Designing a minibinder against a GrpB family protein

The target is a GrpB family protein from a Deltaproteobacteria bacterium.

Target sequence: MRKVVTPSEKRLIRAERRAEEYITIHEYDPRWPALFASERAGITGALGEAIAIEHMGSTAVPGLEAKPIVDIIACVAHLPLSDDQVRALNALDYEYLGESGVPGRAYFRKREPQPFYLHIVQYESSLWDHNLLFRDYLQAHPEEARRYGSLKRKLAGDAGHSLLVYSDRKSRFISRTLERAREWRRDAQQD

Starting binder sequence: MIKKLSKKEKKILRRFLKRYIKLNEEIKSGKSTGEEPSDFFKLLKIRNPKLAKLLQEEYKKITK

Modelled complex:
Amino acid sequence: MRKVVTPSEKRLIRAERRAEEYITIHEYDPRWPALFASERAGITGALGEAIAIEHMGSTAVPGLEAKPIVDIIACVAHLPLSDDQVRALNALDYEYLGESGVPGRAYFRKREPQPFYLHIVQYESSLWDHNLLFRDYLQAHPEEARRYGSLKRKLAGDAGHSLLVYSDRKSRFISRTLERAREWRRDAQQD
Amino acid sequence: MIKKLSKKEKKILRRFLKRYIKLNEEIKSGKSTGEEPSDFFKLLKIRNPKLAKLLQEEYKKITK
Repeated sequence: MRKVVTPSEKRLIRAERRAEEYITIHEYDPRWPALFASERAGITGALGEAIAIEHMGSTAVPGLEAKPIVDIIACVAHLPLSDDQVRALNALDYEYLGESGVPGRAYFRKREPQPFYLHIVQYESSLWDHNLLFRDYLQAHPEEARRYGSLKRKLAGDAGHSLLVYSDRKSRFISRTLERAREWRRDAQQD
Repeated sequence: MIKKLSKKEKKILRRFLKRYIKLNEEIKSGKSTGEEPSDFFKLLKIRNPKLAKLLQEEYKKITK
């Protein structure tokens, strides 16, 4: 017998379902890497002294279904960004959104004509390592990338799921994948 | 302020705060890319900006 959901819990779950946004998952677009490359030069100029700038997230993994928003991560020596750096990014149509739920980053959004999210982190941030490790692992493991795409599409298509349930299911996949990715990286280094 | 919230709203805030704390702890422990707390906060802000603001304020009180 399934665990009993109380009437109050049922009502809360339904209310959250109605409040959820549709998350639109698209087939992989082979133009995404070129869109990153084209955007990288302007970001480099605006930051002036970025240590590194990388394409990350699902759009950086060939064949992986994703939201059509290209994620960029940049590693800089100093946060917070200077006013000049913020103004230079604003001139490229990047809107500053603060930390936006992730302490220790400067987060920007460009909407048109192609949406980008820019994540700026400080040198030695674990966010840099974890995002690139996740990307590299999925690039090397197409079956795992397909499983991630299927999970995202299932979660997006199931209008009955609450934000809390959506968050929990996605988090479990990412956590297990990062664990496998670290083992994979360790084994490759020993070879 | 939390004092202005209904009993139902306070219960929802506590559940969301617990989840948000866990998501950010997963970053520190190497279990997250940060995408999850980012998406969680962004979606919450769109759907319930008052709750998102309260969540962020309460999180800052608990952490640095």

Every structure and effect on binding described here comes from computation, not experiment.

1. Problem: In the binder's loop, the Gly30 backbone hydrogen-bonds to target Arg182, and Lys31 rests against target Ser175. What do the substitutions G30Q and K31Q do? Solution: The candidate ranks far lower than the starting design, which remains the running best. No reliable binding pose emerges. The loop may need a backbone shape that glycine adopts easily, though either substitution could be responsible.

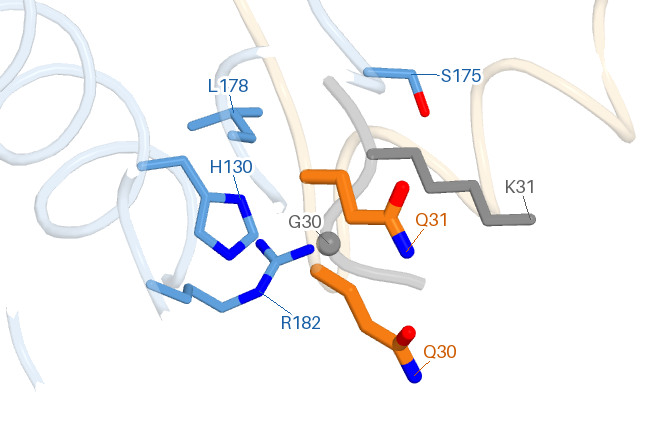
G30Q and K31Q, overlaid on the earlier pose near target Ser175 and Arg182, with old side chains gray, new ones orange and target residues blue. The close-ups each come from a single predicted structure, whose polar contacts are dashed; a bond that most other predictions lack is treated as absent in the text.

2. Problem: The binder's Ser32 makes a backbone hydrogen bond to target His130. On helix 2, Lys42 hydrogen-bonds to target Tyr117 near the like-charged Lys67, and Arg47 touches target Ala19. How do S32D, K42I and R47D fare? Solution: They underperform badly in silico and are dropped. The binder cannot be placed with confidence, so no contacts explain the result.

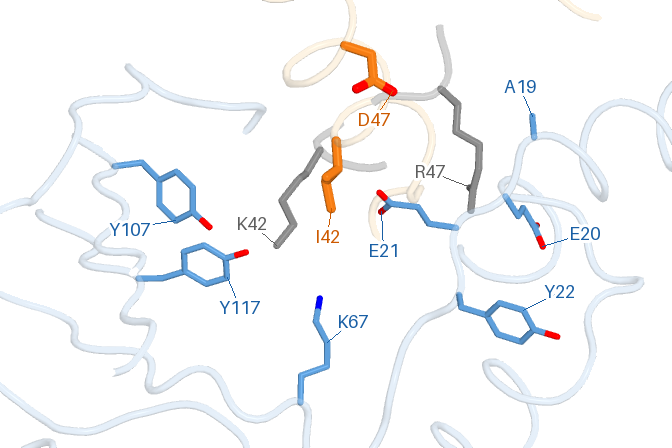
K42I and R47D, overlaid on the earlier pose near target Ala19, Lys67 and Tyr117.

3. Problem: Glu26, on binder helix 1, only grazes target Ser171, while Lys42 still sits near target Lys67. What follows from E26K with K42Q? Solution: Predicted affinity is higher, and this candidate becomes the running best. Lys26 hydrogen-bonds to Ser171, and Gln42 lies against target Tyr22. Removing a positive charge near Lys67 plausibly eases repulsion, although the two substitutions are not tested apart.

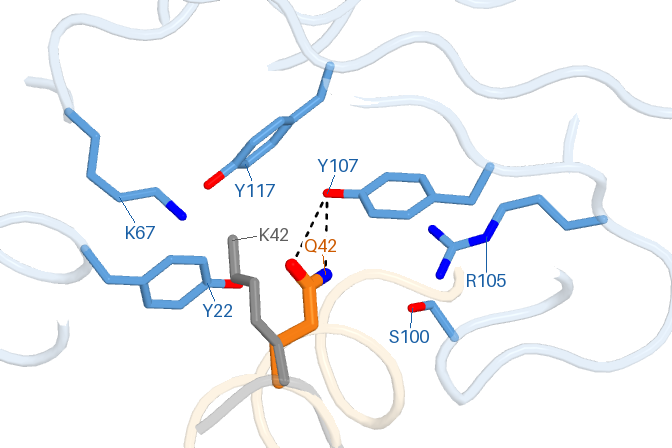
K42Q beside target Tyr22, Lys67 and Tyr117.

4. Problem: The binder's Lys26 bonds to target Ser171, Leu44 brushes target Leu163, and Arg47 hydrogen-bonds to the backbone of target Ala159. What happens with K26R, L44E and R47K? Solution: Computed binding goes down sharply, and the running best stays. No dependable pose is found. Two substitutions keep their charge, while Glu44 would put an acid near a hydrophobic target residue, a possible but unproven cause.

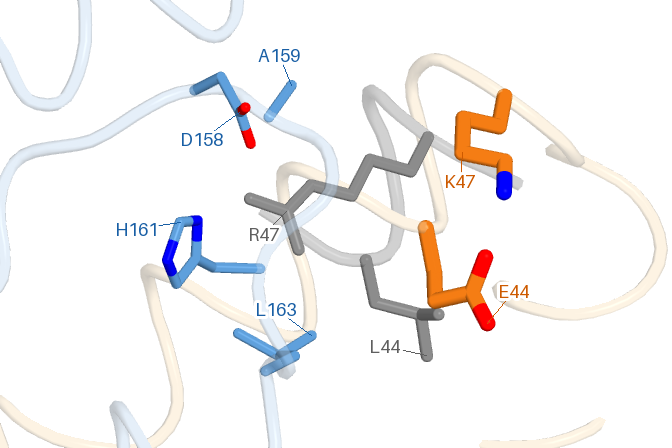
L44E and R47K, overlaid on the earlier pose near target Ala159 and Leu163.

5. Problem: On binder helix 1, Asn24 hydrogen-bonds to the backbone of target Gly101, and Ile27 packs against target Leu127. How do the larger side chains of N24Q and I27W compare? Solution: The candidate ranks lower and is set aside. Gln24 keeps the bond and reaches target Pro103, while Trp27 spreads over target Val102, Pro103 and Leu127. However, binder Thr33 loses its backbone bond to target Asn131, suggesting that the added bulk disturbs the neighbouring loop.

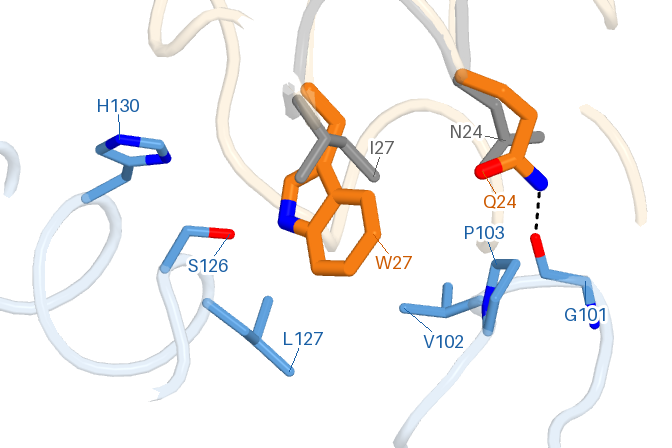
N24Q and I27W beside target Gly101, Val102, Pro103 and Leu127.

6. Problem: On binder helix 2, Glu35 forms a salt bridge with target Lys170 and a hydrogen bond with target Tyr148. Leu43 nestles among target Tyr22, Ile23, Leu163 and Tyr166. What is the effect of E35D and L43F? Solution: Predicted affinity is about the same, so neither is kept. Asp35 retains the salt bridge, but the pose shifts and Phe43 meets target Val5, Ile13 and Leu164. New contacts may offset those that binder Phe16 and Arg19 lose with Leu164.

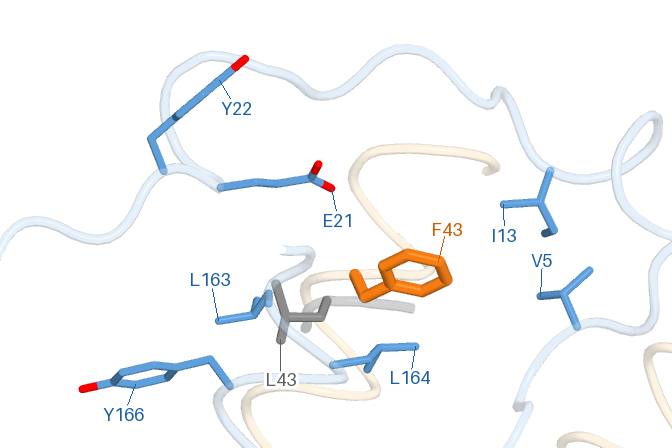
L43F with target Val5, Ile13, Tyr22, Leu163 and Leu164.

7. Problem: The binder's Arg19 lies along target Leu164, hydrogen-bonding to its backbone and to target Ser167. Ile27 touches target Leu127, and Gly30 bonds to target Arg182. Where do R19K, I27V and G30S leave the design? Solution: They are predicted to weaken binding greatly and are discarded. The binder moves, Lys19 keeps only the packing against Leu164, and Val27 and Ser30 make no lasting contact. Lysine lacks arginine's branched hydrogen-bonding head and valine has less reach than isoleucine, so several losses probably add up.

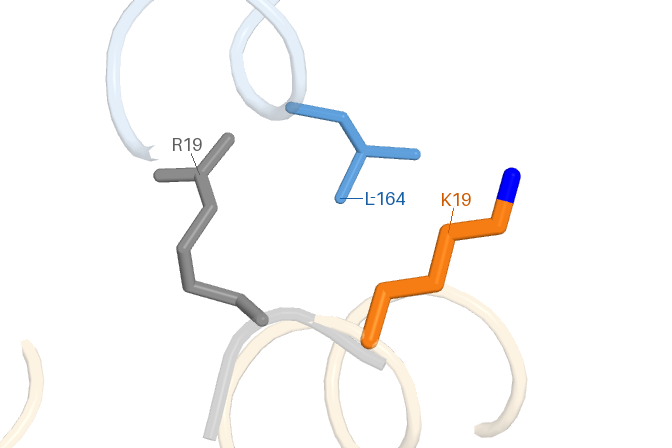
R19K beside target Leu164, with the old binder overlaid on the new pose.

8. Problem: Early in binder helix 2, Glu36 rests on target Ser171 and Ile174, and Pro37 skims target Gly101 and Val102. Asp39 forms salt bridges with target Lys67 and Lys170 and hydrogen bonds with target Tyr22 and Tyr166. What comes of E36Y, P37E and D39T? Solution: This candidate ranks far lower and is not kept. Tyr36 turns to target Tyr166, Ser167 and Lys170, Glu37 remains peripheral, and Thr39 merely packs against Tyr166. Losing the acid between the lysines is a likely cost, and the tyrosine's bulk may be another.

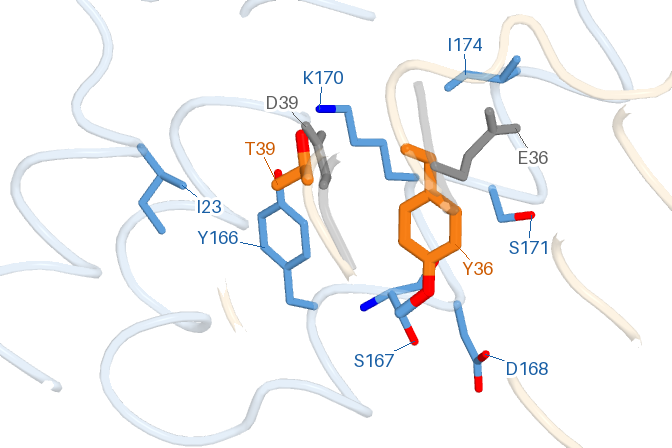
E36Y and D39T among target Tyr166, Ser167, Lys170, Ser171 and Ile174.

9. Problem: The binder's Arg15 grazes target Leu164, Glu36 contacts target Ser171 and Ile174, and Ile46 sits against target Ala19 and Tyr22. How does a candidate with R15M, E36W and I46W perform? Solution: It underperforms by a wide margin in silico, leaving the running best in place. In a shifted pose, Met15 hardly reaches target Glu9, Trp36 only brushes target Ser167, and Trp46 leans on target Arg18. Binder Arg19 loses its bonds to Leu164 and Ser167. The tryptophans may be too large for the original fit.

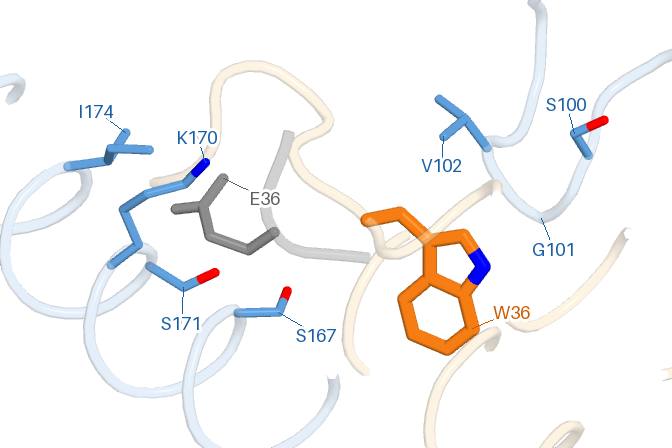
E36W near target Ser167, Ser171 and Ile174.

10. Problem: Binder Arg15 has only slight contact with target Leu164, and Gln42 lies against target Tyr22. What do the acidic substitutions R15E and Q42E do? Solution: Computed binding is essentially unchanged, and the running best stands. Glu15 stays at the margin, while Glu42 keeps the Tyr22 contact and adds a salt bridge to target Arg109. The bridge may only repay the cost of drawing charges out of water.

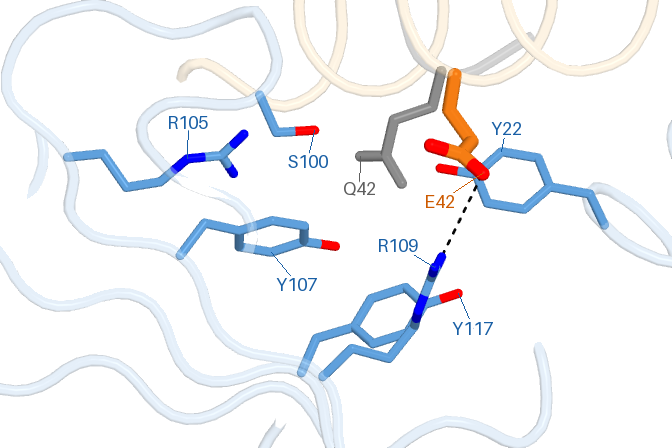
Q42E beside target Tyr22 and Arg109.

11. Problem: From binder helix 1, Phe16 packs against target Leu164, and from helix 2, Phe40 covers target Leu163, Leu164 and Ser167. What happens when F16M and F40L remove both rings? Solution: The candidate ranks about level and is not adopted. Met16 still touches Leu164, and Leu40 holds Leu163 alone. This patch seems to need hydrophobic cover more than aromatic rings.

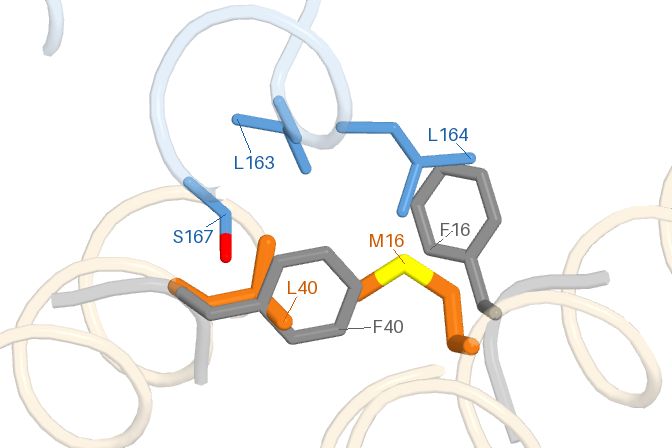
F16M and F40L beside target Leu163, Leu164 and Ser167.

12. Problem: The binder's Tyr20 rests on target Gly101 and hydrogen-bonds to its backbone, while Ser38 hydrogen-bonds to target Arg105. How do Y20I and S38A affect the design? Solution: Predicted affinity is lower, so both are dropped. Ile20 scarcely meets Gly101, and Ala38 makes only faint contacts around Arg105. Neither has a hydroxyl, and the lost hydrogen bonds to this target loop probably outweigh the packing gained nearby.

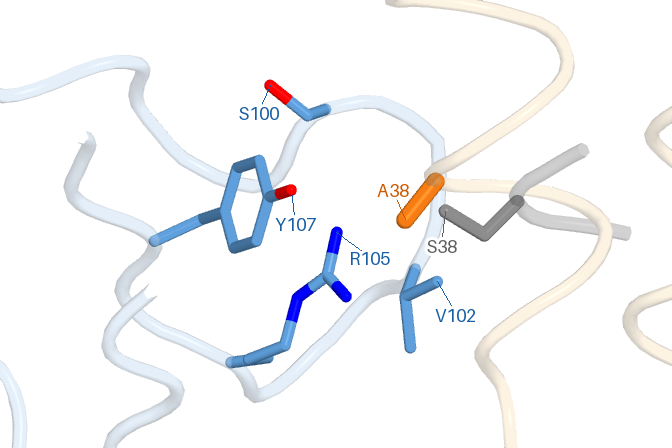
S38A beside target Ser100, Val102, Arg105 and Tyr107.

13. Problem: On binder helix 2, Pro37 lightly touches target Gly101 and Val102, and Phe41 lies over target Ser100 and Gly101. What do P37A and F41Y bring? Solution: The pair outperforms the running best in silico and is carried forward. Both positions keep much the same contacts, which leaves the gain largely unexplained. Elsewhere, binder Asp39 gains packing against target Tyr166 and Arg47 forms a salt bridge with target Glu16, so the helix may settle a little differently.

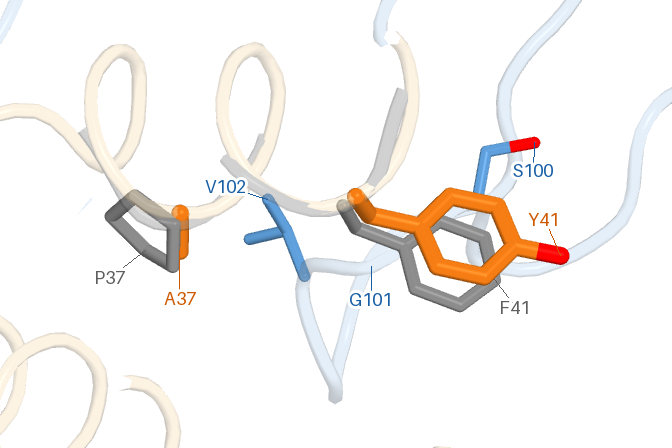
P37A and F41Y beside target Ser100, Gly101 and Val102.

14. Problem: In the running best, Phe16 contacts target Leu163 and Leu164, Asn24 touches target Pro103, and Glu36 rests on target Ser171 and Ile174. What is the result of F16Y, N24I and E36P? Solution: Computed binding goes up, making this the new running best. All three keep their partners, and binder Thr33 now also reaches Ile174. Isoleucine may suit the nonpolar Pro103, and a compact proline may steady the start of helix 2, but no single substitution can be credited.

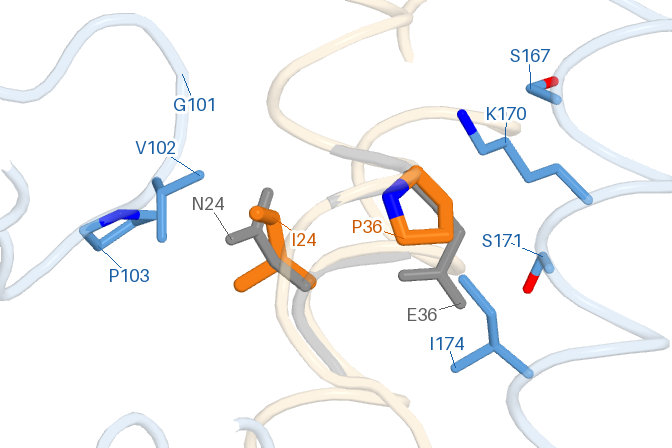
N24I and E36P near target Pro103, Ser171 and Ile174.

15. Problem: Binder Lys26 hydrogen-bonds to target Ser171, and Leu43 sits among target Ala19, Tyr22, Ile23, Leu163 and Tyr166. How do K26Q and L43F compare? Solution: Predicted affinity hardly moves, and the running best is retained. Gln26 only grazes Ser171, hinting that this bond is dispensable. Phe43 now stays with Tyr22, Leu163 and Tyr166 but gives up Ala19 and Ile23. As in candidate 6, the ring seems tolerated without clear benefit.

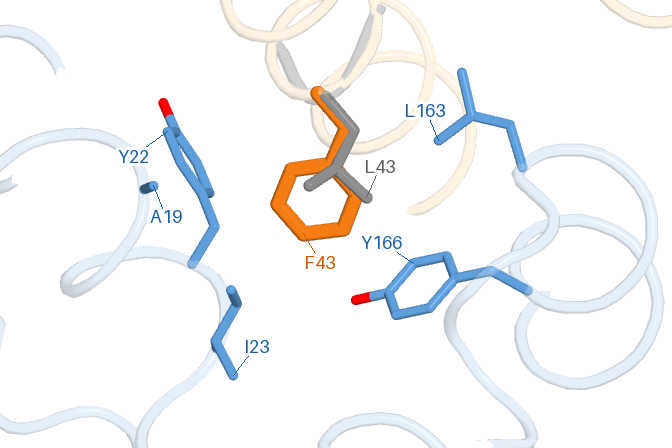
L43F among target Ala19, Tyr22, Ile23, Leu163 and Tyr166.

The best design overall is candidate 14, which carries F16Y, N24I, E26K, E36P, P37A, F41Y and K42Q. It ranks far higher than the starting design, and its interface is predicted with confidence.

Final binder sequence: MIKKLSKKEKKILRRYLKRYIKLIEKIKSGKSTGEPASDFYQLLKIRNPKLAKLLQEEYKKITK

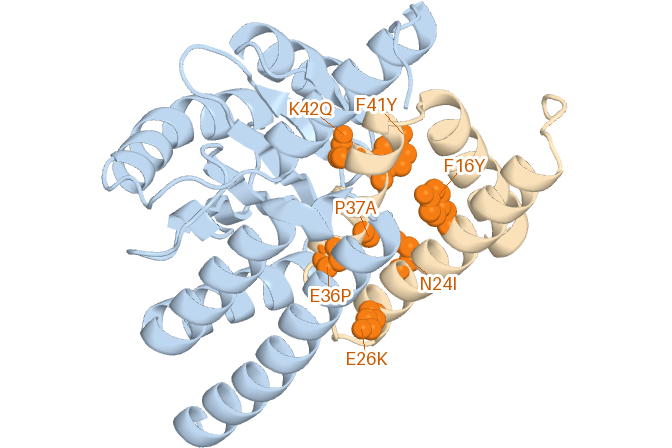
The final complex, with the target pale blue, the binder pale orange and the side chains that differ from the start as orange spheres.

The predictions favor hydrophobic cover from binder positions 16, 40, 43 and 44 around target Leu163 and Leu164, with Leu43 and Ile46 also meeting target Ala19 and Tyr22. They favor acids at binder positions 35 and 39, facing target Lys170 and, for Asp39, Lys67 as well. Binder Arg19 supplies hydrogen bonds to target Leu164 and Ser167, while the hydroxyl-bearing Tyr20 and Ser38 hold target Gly101 and Arg105.

Elsewhere on the binder, the preferred pattern is tyrosine at 41, isoleucine at 24 and 27, compact residues at 36 and 37, and a neutral or acidic side chain at 42. The loop is best left with Gly30 and Thr33, whose backbones bond to target Arg182 and Asn131. The predictions argue against large aromatics at binder positions 27, 36 and 46, an acid at 44, a positive charge near target Lys67, and replacing Gly30 or Asp39. Because every candidate combines substitutions, each of these preferences remains an inference.